Engineer: A cysteine on a strand marks the site on this target, a glycosyltransferase family 2 protein from Bacteroides. The binder is a nanobody, numbered sequentially along its chain.

The target sequence is: SPLISVIVPVYNAENYVAKTIDSVLDQTYRNFELILVDDGSEDQTKDILIKYASLHSRIKLICQSNQGQNRARETGANMAAGEYLFFLDADDLIKPLTLQALVDSSDNCRSDLVVSNIFL

The starting nanobody is: EVQLVESGGGVVQPGGSLRLSCAASGFTFSDYAMYWYRQAAGIERELIAYIDFDGDTTYVDSVKGRFTISRDNSENTMYLQMNSLRAEDTGLYYCARGGNIGLPYWINAEDIPHWGQGTLVTVSS

Computed backbone of the complex, before any changes:
Amino acid sequence: SPLISVIVPVYNAENYVAKTIDSVLDQTYRNFELILVDDGSEDQTKDILIKYASLHSRIKLICQSNQGQNRARETGANMAAGEYLFFLDADDLIKPLTLQALVDSSDNCRSDLVVSNIFL
Amino acid sequence: EVQLVESGGGVVQPGGSLRLSCAASGFTFSDYAMYWYRQAAGIERELIAYIDFDGDTTYVDSVKGRFTISRDNSENTMYLQMNSLRAEDTGLYYCARGGNIGLPYWINAEDIPHWGQGTLVTVSS
């Protein structure tokens, strides 16, 4: 079972981020780490992220000054331990079978139809 | 070598106050975010307060309004003023070095490489 690093760049997402995090925690595929990268949020976002990180050992929280979404993704990717990377926006939800489906697709030697969010 | 030394713990009655200090050496103190954690018996360390390079502060809900974190960069010292203490505040209080200015840094306790030895706070009637 490959480790998936789910990377979520976060900026001023106090109204959305909890639902996004919950959708990752609800995945049926269990071998993941969730890397939250707070890109210098100015609202209640960091307080929310700290709460989640304190309650869930699979959540890693990285903080940085505001440098933009692409930089935040890069920060998360550089710190990721997973065999696969999965980038998720802080306002997007994933269905409970999403990570399992990605793993199943990547095991097929003809998996060129797999969504391009997985990196090695 | 990075060293963090906590002091100021003791025995206090409910409703009382204590002021904890964390003396830092071996690094450029003003470049780092700093944390206070506490550990009750049989429980993992929990973050209670954090202060960044700019002096911005974050607190967990259980201590908001009662505890104040501060720093004095000229003395390489971080403080925790604890007011209105309750029995559930009893525990070993640790300071920890956080992130470096301009670089990403971890918040999770298991990823923090530098801790003090802790100072014991006991709140009992």
């Amino acid at each position: 079972s490959p480790l998936i690093s789910v990377i979520v760049p976060v900026y001023n997402a106090e109204n959305y981020v909890a639902k996004t995090i919950d959708s990752v925690l609800d995945q049926t595929y269990r071998n993941f780490e969730l890397i939250l990268v707070d890109d210098g949020s100015e609202d209640q976002t960091k307080d929310i992220l700290i709460k989640y990180a304190s309650l869930h050992s699979r959540i890693k929280l990285i903080c940085q000054s505001n440098q933009g979404q692409n930089r935040a993704r890069e920060t998360g990717a550089n710190m990721a331990a997973g065999e696969y990377l999965f980038f998720l926006d802080a306002d997007d939800l994933i269905k409970p079978l999403t990570l399992q489906a990605l793993v199943d697709s990547s095991d097929n030697c003809r998996s060129d139809l797999v969504v391009s969010n997985i990196f090695l | 070598e990075v060293q963090l030394v906590e002091s100021g713990g003791g025995v206090v009655q409910p409703g009382g106050s204590l002021r904890l200090s964390c003396a830092a050496s071996g690094f450029t103190f003003s470049d780092y975010a700093m944390y206070w954690y506490r550990q009750a018996a049989g429980i993992e360390r929990e973050l209670i307060a954090y202060i960044d390079f700019d002096g911005d502060t974050t607190y967990v809900d259980s201590v908001k309004g009662r505890f104040t974190i501060s720093r004095d960069n000229s003395e390489n010292t971080m403080y925790l003023q604890m007011n209105s203490l309750r029995a559930e505040d009893t525990g070993l209080y640790y300071c920890a070095r956080g992130g470096n200015i301009g670089l990403p840094y971890w918040i999770n306790a298991e990823d923090i490489p530098h801790w003090g030895q802790g100072t014991l706070v006991t709140v009992s009637s």

How do they meet?

Analyst: All structures and outcomes here are computed, not measured, so real binding may differ. The binder's CDR3 runs along the target strand bearing Lys60, Leu61 and Cys63. Its CDR2 and framework face a neighbouring target helix, at Lys46, Asp47, Ile50 and Lys51.

Engineer: In CDR2, binder Tyr50 hydrogen-bonds to target Lys46. Does Y50N push affinity up or down?

Analyst: Down, by prediction, so Tyr50 stays. The variant has no reliable placement on the target, but asparagine is probably too short to reach the lysine as tyrosine does.

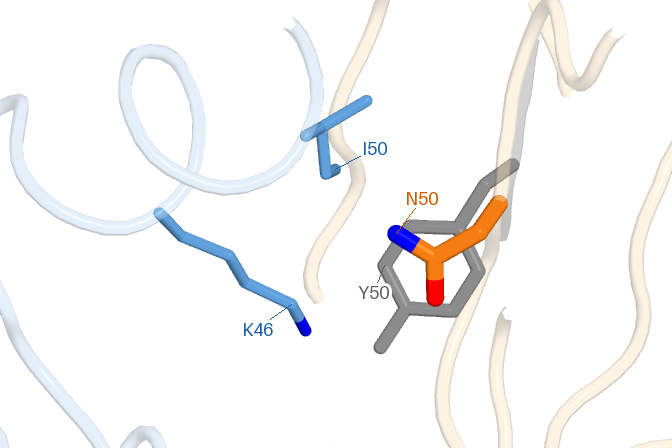
Y50N is shown near target Lys46 and Ile50, with the old side chain gray, the new one orange and target residues blue. These views use one predicted model apiece and draw its polar contacts as dashes; some don't hold up in repeat predictions, and the text doesn't count them.

Engineer: In CDR3, Trp106 lies against target Lys60, Ile62 and Met79. Binder Asn108 touches Lys60 and hydrogen-bonds to the target backbone at Ile59 and Leu61. Is W106V with N108Y bad news for binding?

Analyst: Yes, predicted binding suffers, and both are dropped. The new contacts are uncertain. Valine offers less surface, and tyrosine may not fit where the small amide sits, so either could be responsible.

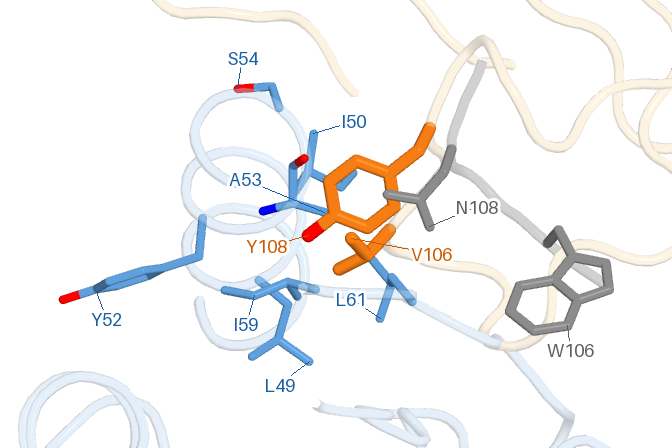
N108Y and W106V are laid onto the earlier design's pose, near target Ile50, Ala53, Ile59 and Leu61.

Engineer: Tyr105 in CDR3 rests on target Cys63, and their backbones share a hydrogen bond. Should Y105F go into the affinity-maturation round?

Analyst: Not on this design; it seems to undermine modelled binding. Only a hydroxyl is removed, and without a dependable pose the cause is unclear.

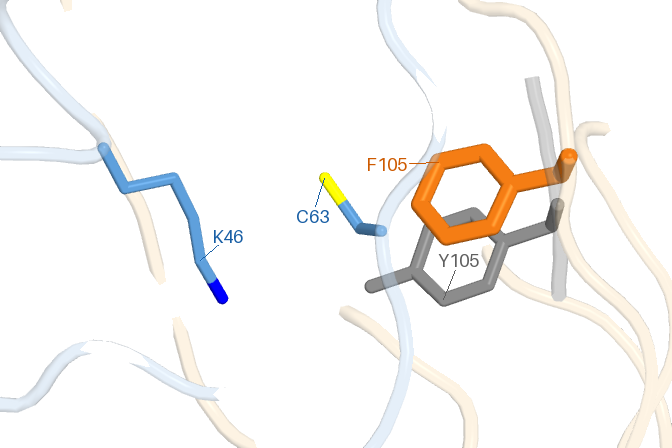
Y105F is shown with target Lys46 and Cys63.

Engineer: Suppose Y105F comes with N108S, changing both the ring on target Cys63 and the amide that bonds to the target backbone. Which way does affinity move?

Analyst: It is predicted to fall, so neither is kept. The arrangement is unresolved. Serine may be too short to make asparagine's bonds, though Y105F already loses ground alone.

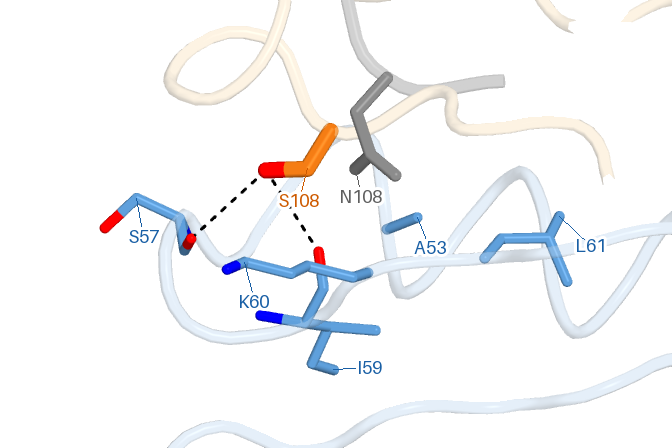
N108S is shown among target Ala53, Ser57, Ile59, Lys60 and Leu61.

Engineer: Back at the binder's tryptophan and asparagine, which both touch target Lys60, is W106Y with N108D bad news?

Analyst: Yes, computed binding suffers, and the start remains the working design. No trustworthy pose emerges. Tyrosine is smaller than tryptophan, and aspartate cannot donate hydrogen bonds to backbone carbonyls, so both are plausible culprits.

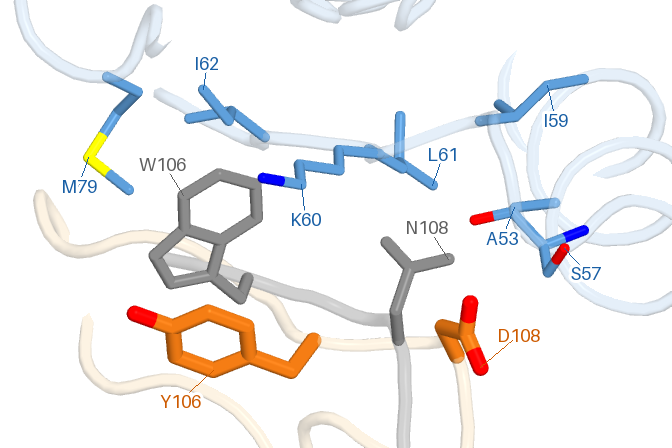
W106Y and N108D appear with target Ile59, Lys60, Leu61, Ile62 and Met79.

Engineer: Asp111 in CDR3 only grazes target Lys60. Does D111F belong in the maturation round?

Analyst: Yes; it seems to boost predicted binding, and it joins the working design. Phe111 settles against Lys60. Lysine has a long hydrocarbon stem beneath its charge, and a ring covering that stem may offer more than an acid that forms no salt bridge.

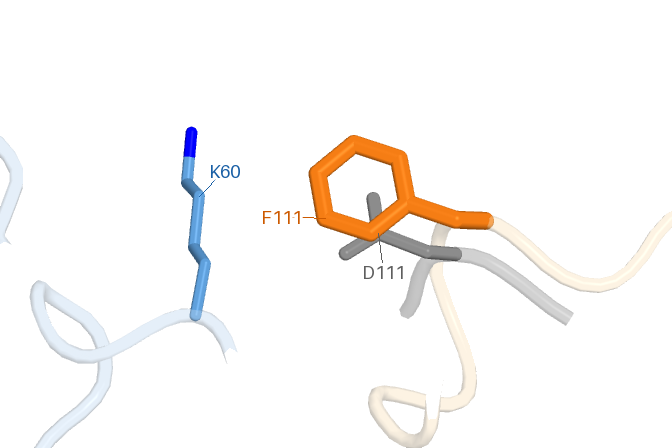
D111F is shown beside target Lys60.

Engineer: Asp56 in CDR2 has no lasting contact with the target. In your view, does D56S raise or lower affinity?

Analyst: Neither, it seems, from the prediction, so Asp56 stays. Serine makes no stable contact either, which probably explains the indifference.

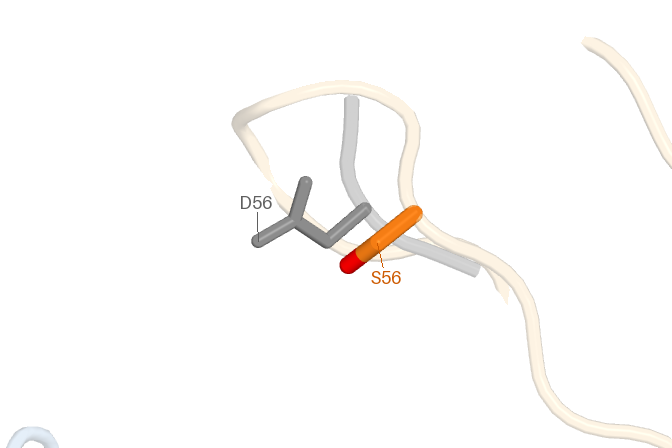
D56S is shown with no target residue near enough to draw.

Engineer: Tyr59 in CDR2 brushes target Asp47, while binder Tyr105 sits on target Cys63. Frankly, is Y59H with Y105I bad news?

Analyst: Yes, predicted binding suffers badly, and the pair is discarded. The complex is too uncertain to read contacts from. A branched isoleucine may substitute poorly for a flat ring, but the histidine's share cannot be separated.

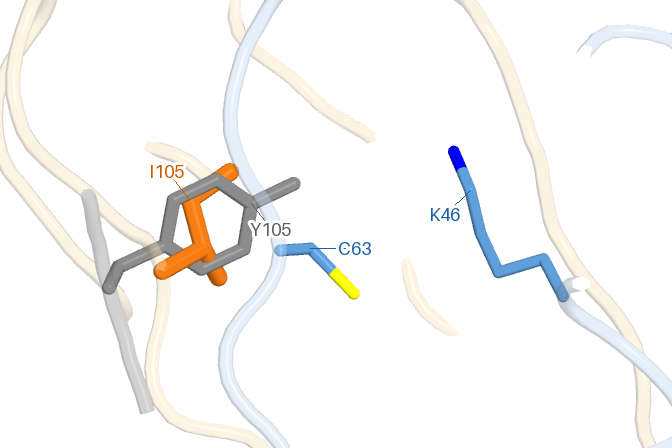
Y105I is shown with target Lys46 and Cys63.

Engineer: Gly99 in CDR3 makes no consistent target contact. Should G99S go into the round?

Analyst: No; it seems to undermine computed binding, so glycine stays. Ser99 also finds no partner, although binder Pro104 gains a contact with target Gln64. The contacts don't explain the loss. Perhaps the loop needs a backbone shape that glycine adopts more easily.

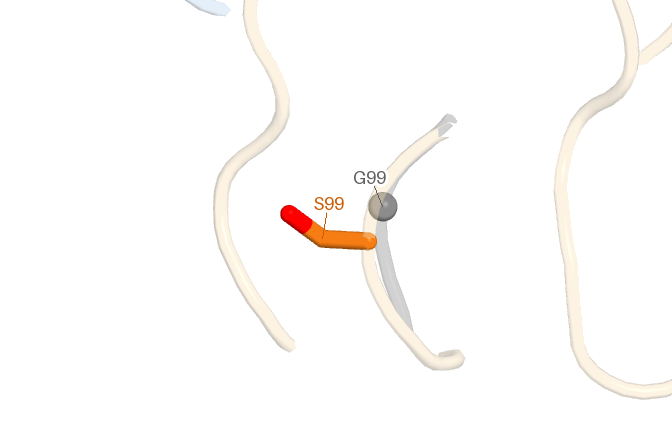
G99S is shown with no target residue close enough to include.

Engineer: Asp52 in CDR2 has no regular partner on the target, and Leu103 in CDR3 just skims target Cys63. Do D52E and L103E together push affinity up or down?

Analyst: Up, in the prediction, and both enter the working design. Glu52 forms a salt bridge with target Lys46, while Glu103 still only skims Cys63. Glutamate's extra methylene probably brings the charge within reach of the lysine, but the pairing prevents crediting either replacement alone.

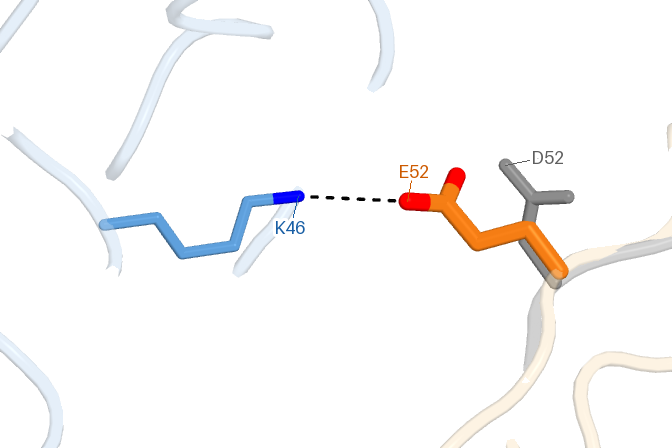
D52E is shown beside target Lys46.

Engineer: E52D shortens the acid bridging to target Lys46, and N108G removes the side chain bonded to target Ile59 and Leu61. Is that combination bad news?

Analyst: Yes, expected binding drops sharply, and neither is carried forward. There is no credible pose to inspect. A reasonable inference is that the binder loosens its hold on helix and strand at once.

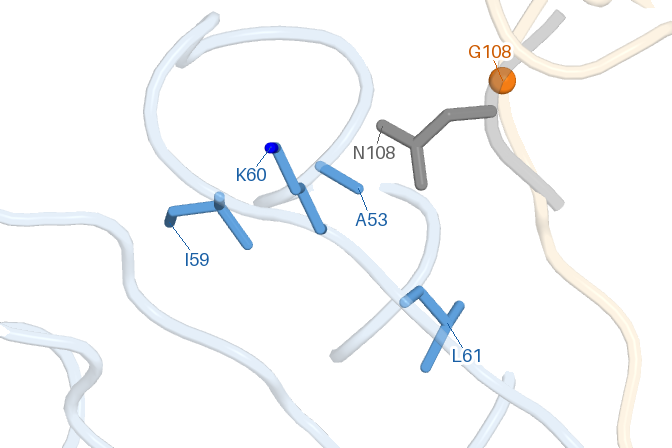
N108G is shown with target Ala53, Ile59, Lys60 and Leu61.

Engineer: Should E52P with Y105N go into the round? They replace that same bridging glutamate and the ring on target Cys63.

Analyst: No; they seem to weaken predicted binding. Pro52 has no stable target contact, and Asn105 keeps the backbone bond to Cys63 but loses the packing. Binder Thr58 now touches target Lys46, and binder Pro104 touches target Ile62, apparently too little to make up for the bridge and ring.

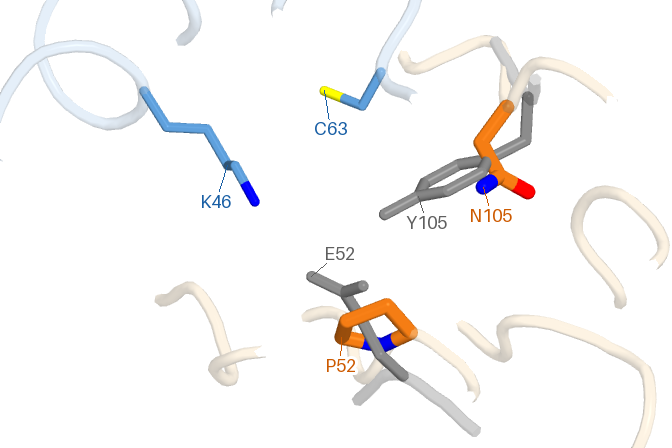
Y105N and E52P appear with target Lys46 and Cys63.

Engineer: Take Y105Q alone, again replacing the ring that lies on target Cys63. Up or down?

Analyst: Down, as modelled, so the working design stands. Gln105 holds the backbone bond without packing against Cys63. Binder Glu52 also loses its bridge to target Lys46, and binder Trp106 its contact with target Lys60. That suggests a ring here helps seat other parts of the interface.

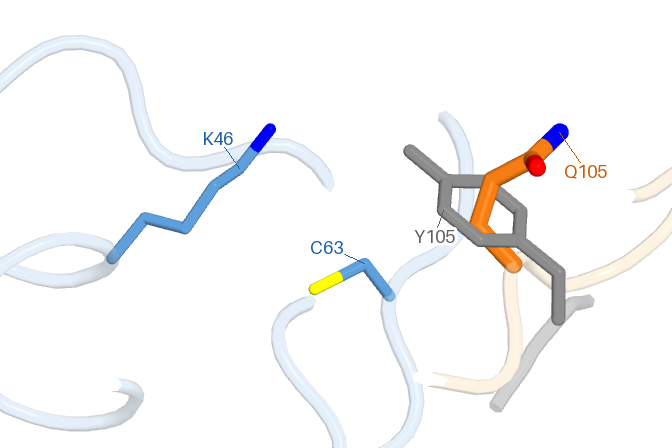
Y105Q is shown with target Lys46 and Cys63.

Engineer: The working design carries Glu52, Glu103 and Phe111, with its Tyr105 still against target Cys63. Is Y105F bad news in this setting?

Analyst: No, good news: predicted binding rises, and the replacement is adopted. Phe105 keeps both the backbone bond and the packing. Since the same replacement sets the starting design back, its effect appears to depend on the surrounding residues. The contacts don't reveal how.

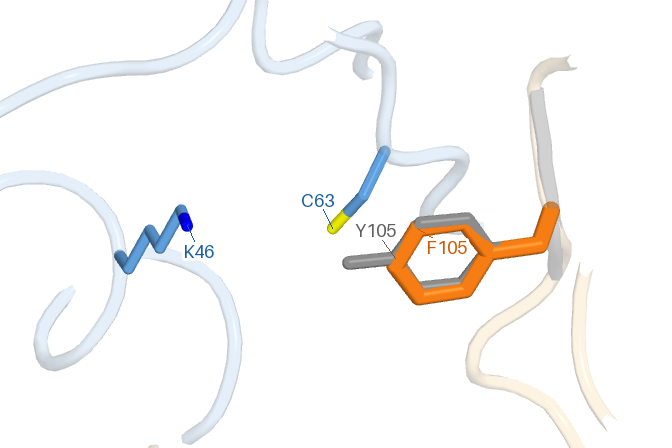
Y105F is shown near target Lys46 and Cys63.

Engineer: Ala33 in CDR1 has no persistent target contact, and binder Phe105 lies on target Cys63. Should A33V with F105Y go into the round?

Analyst: Yes; together they seem to boost modelled binding, and both are kept. Val33 makes no steady contact, Tyr105 holds Cys63 just as phenylalanine does, and binder Trp106 gains a contact with target Leu61. Valine may support the loops from within the binder, but no design tests it alone.

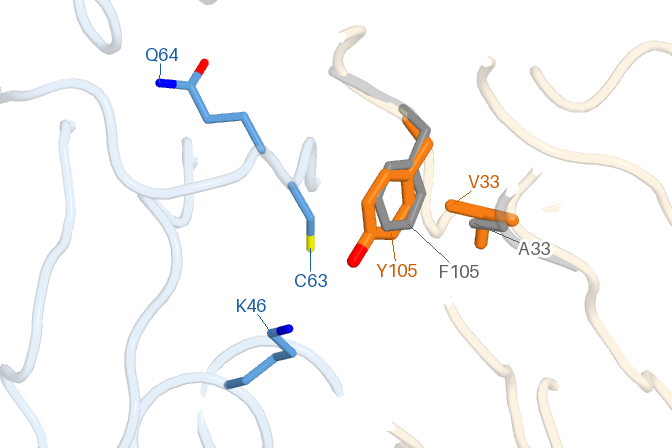
F105Y and A33V appear with target Lys46, Cys63 and Gln64.

Engineer: Which design ranks highest overall?

Analyst: That one, which is predicted to bind far better than the start, with a confidently modelled interface. It differs from the start by A33V, D52E, L103E and D111F.

Its sequence is: EVQLVESGGGVVQPGGSLRLSCAASGFTFSDYVMYWYRQAAGIERELIAYIEFDGDTTYVDSVKGRFTISRDNSENTMYLQMNSLRAEDTGLYYCARGGNIGEPYWINAEFIPHWGQGTLVTVSS

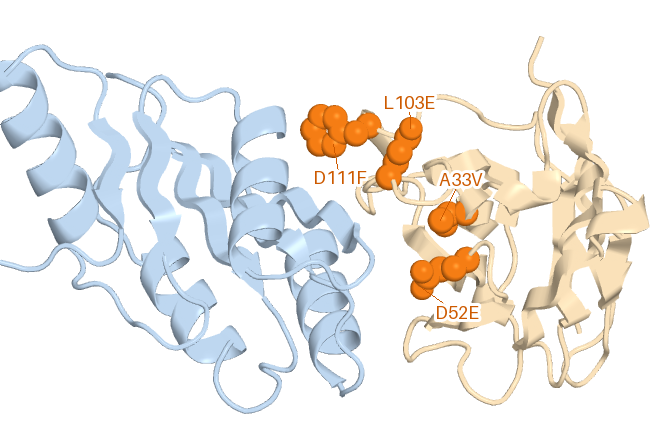
The whole final complex is shown with the target pale blue, the binder pale orange and the side chains that differ from the start as orange spheres.

Engineer: What does this target want from a binder?

Analyst: The predictions favor a CDR3 that pairs with the target strand, backbone to backbone, from binder position 105 to Cys63 and from binder Ile107 to Leu61. They favor an aromatic ring at 105, tyrosine or phenylalanine depending on context. Binder Trp106 spreads across target Lys60, Leu61, Ile62 and Met79, and binder Asn108 bonds to the target backbone, though both are only ever replaced in paired edits. Binder Pro104 rests on target Thr75, and a ring at binder position 111 against target Lys60 has the support of a single replacement.

Along the helix, the favored design is mostly polar. Binder Tyr50 and the long acid Glu52 engage target Lys46. In the framework, Asp61 and Lys64 form salt bridges with target Lys51 and Asp47 respectively, while Leu47 covers target Ile50.

The predictions argue against shortening binder Tyr50 to asparagine, putting serine in place of Gly99 or using a nonaromatic residue at 105. With less certainty about individual blame, they also disfavor giving up the binder's Glu52, Trp106 or Asn108.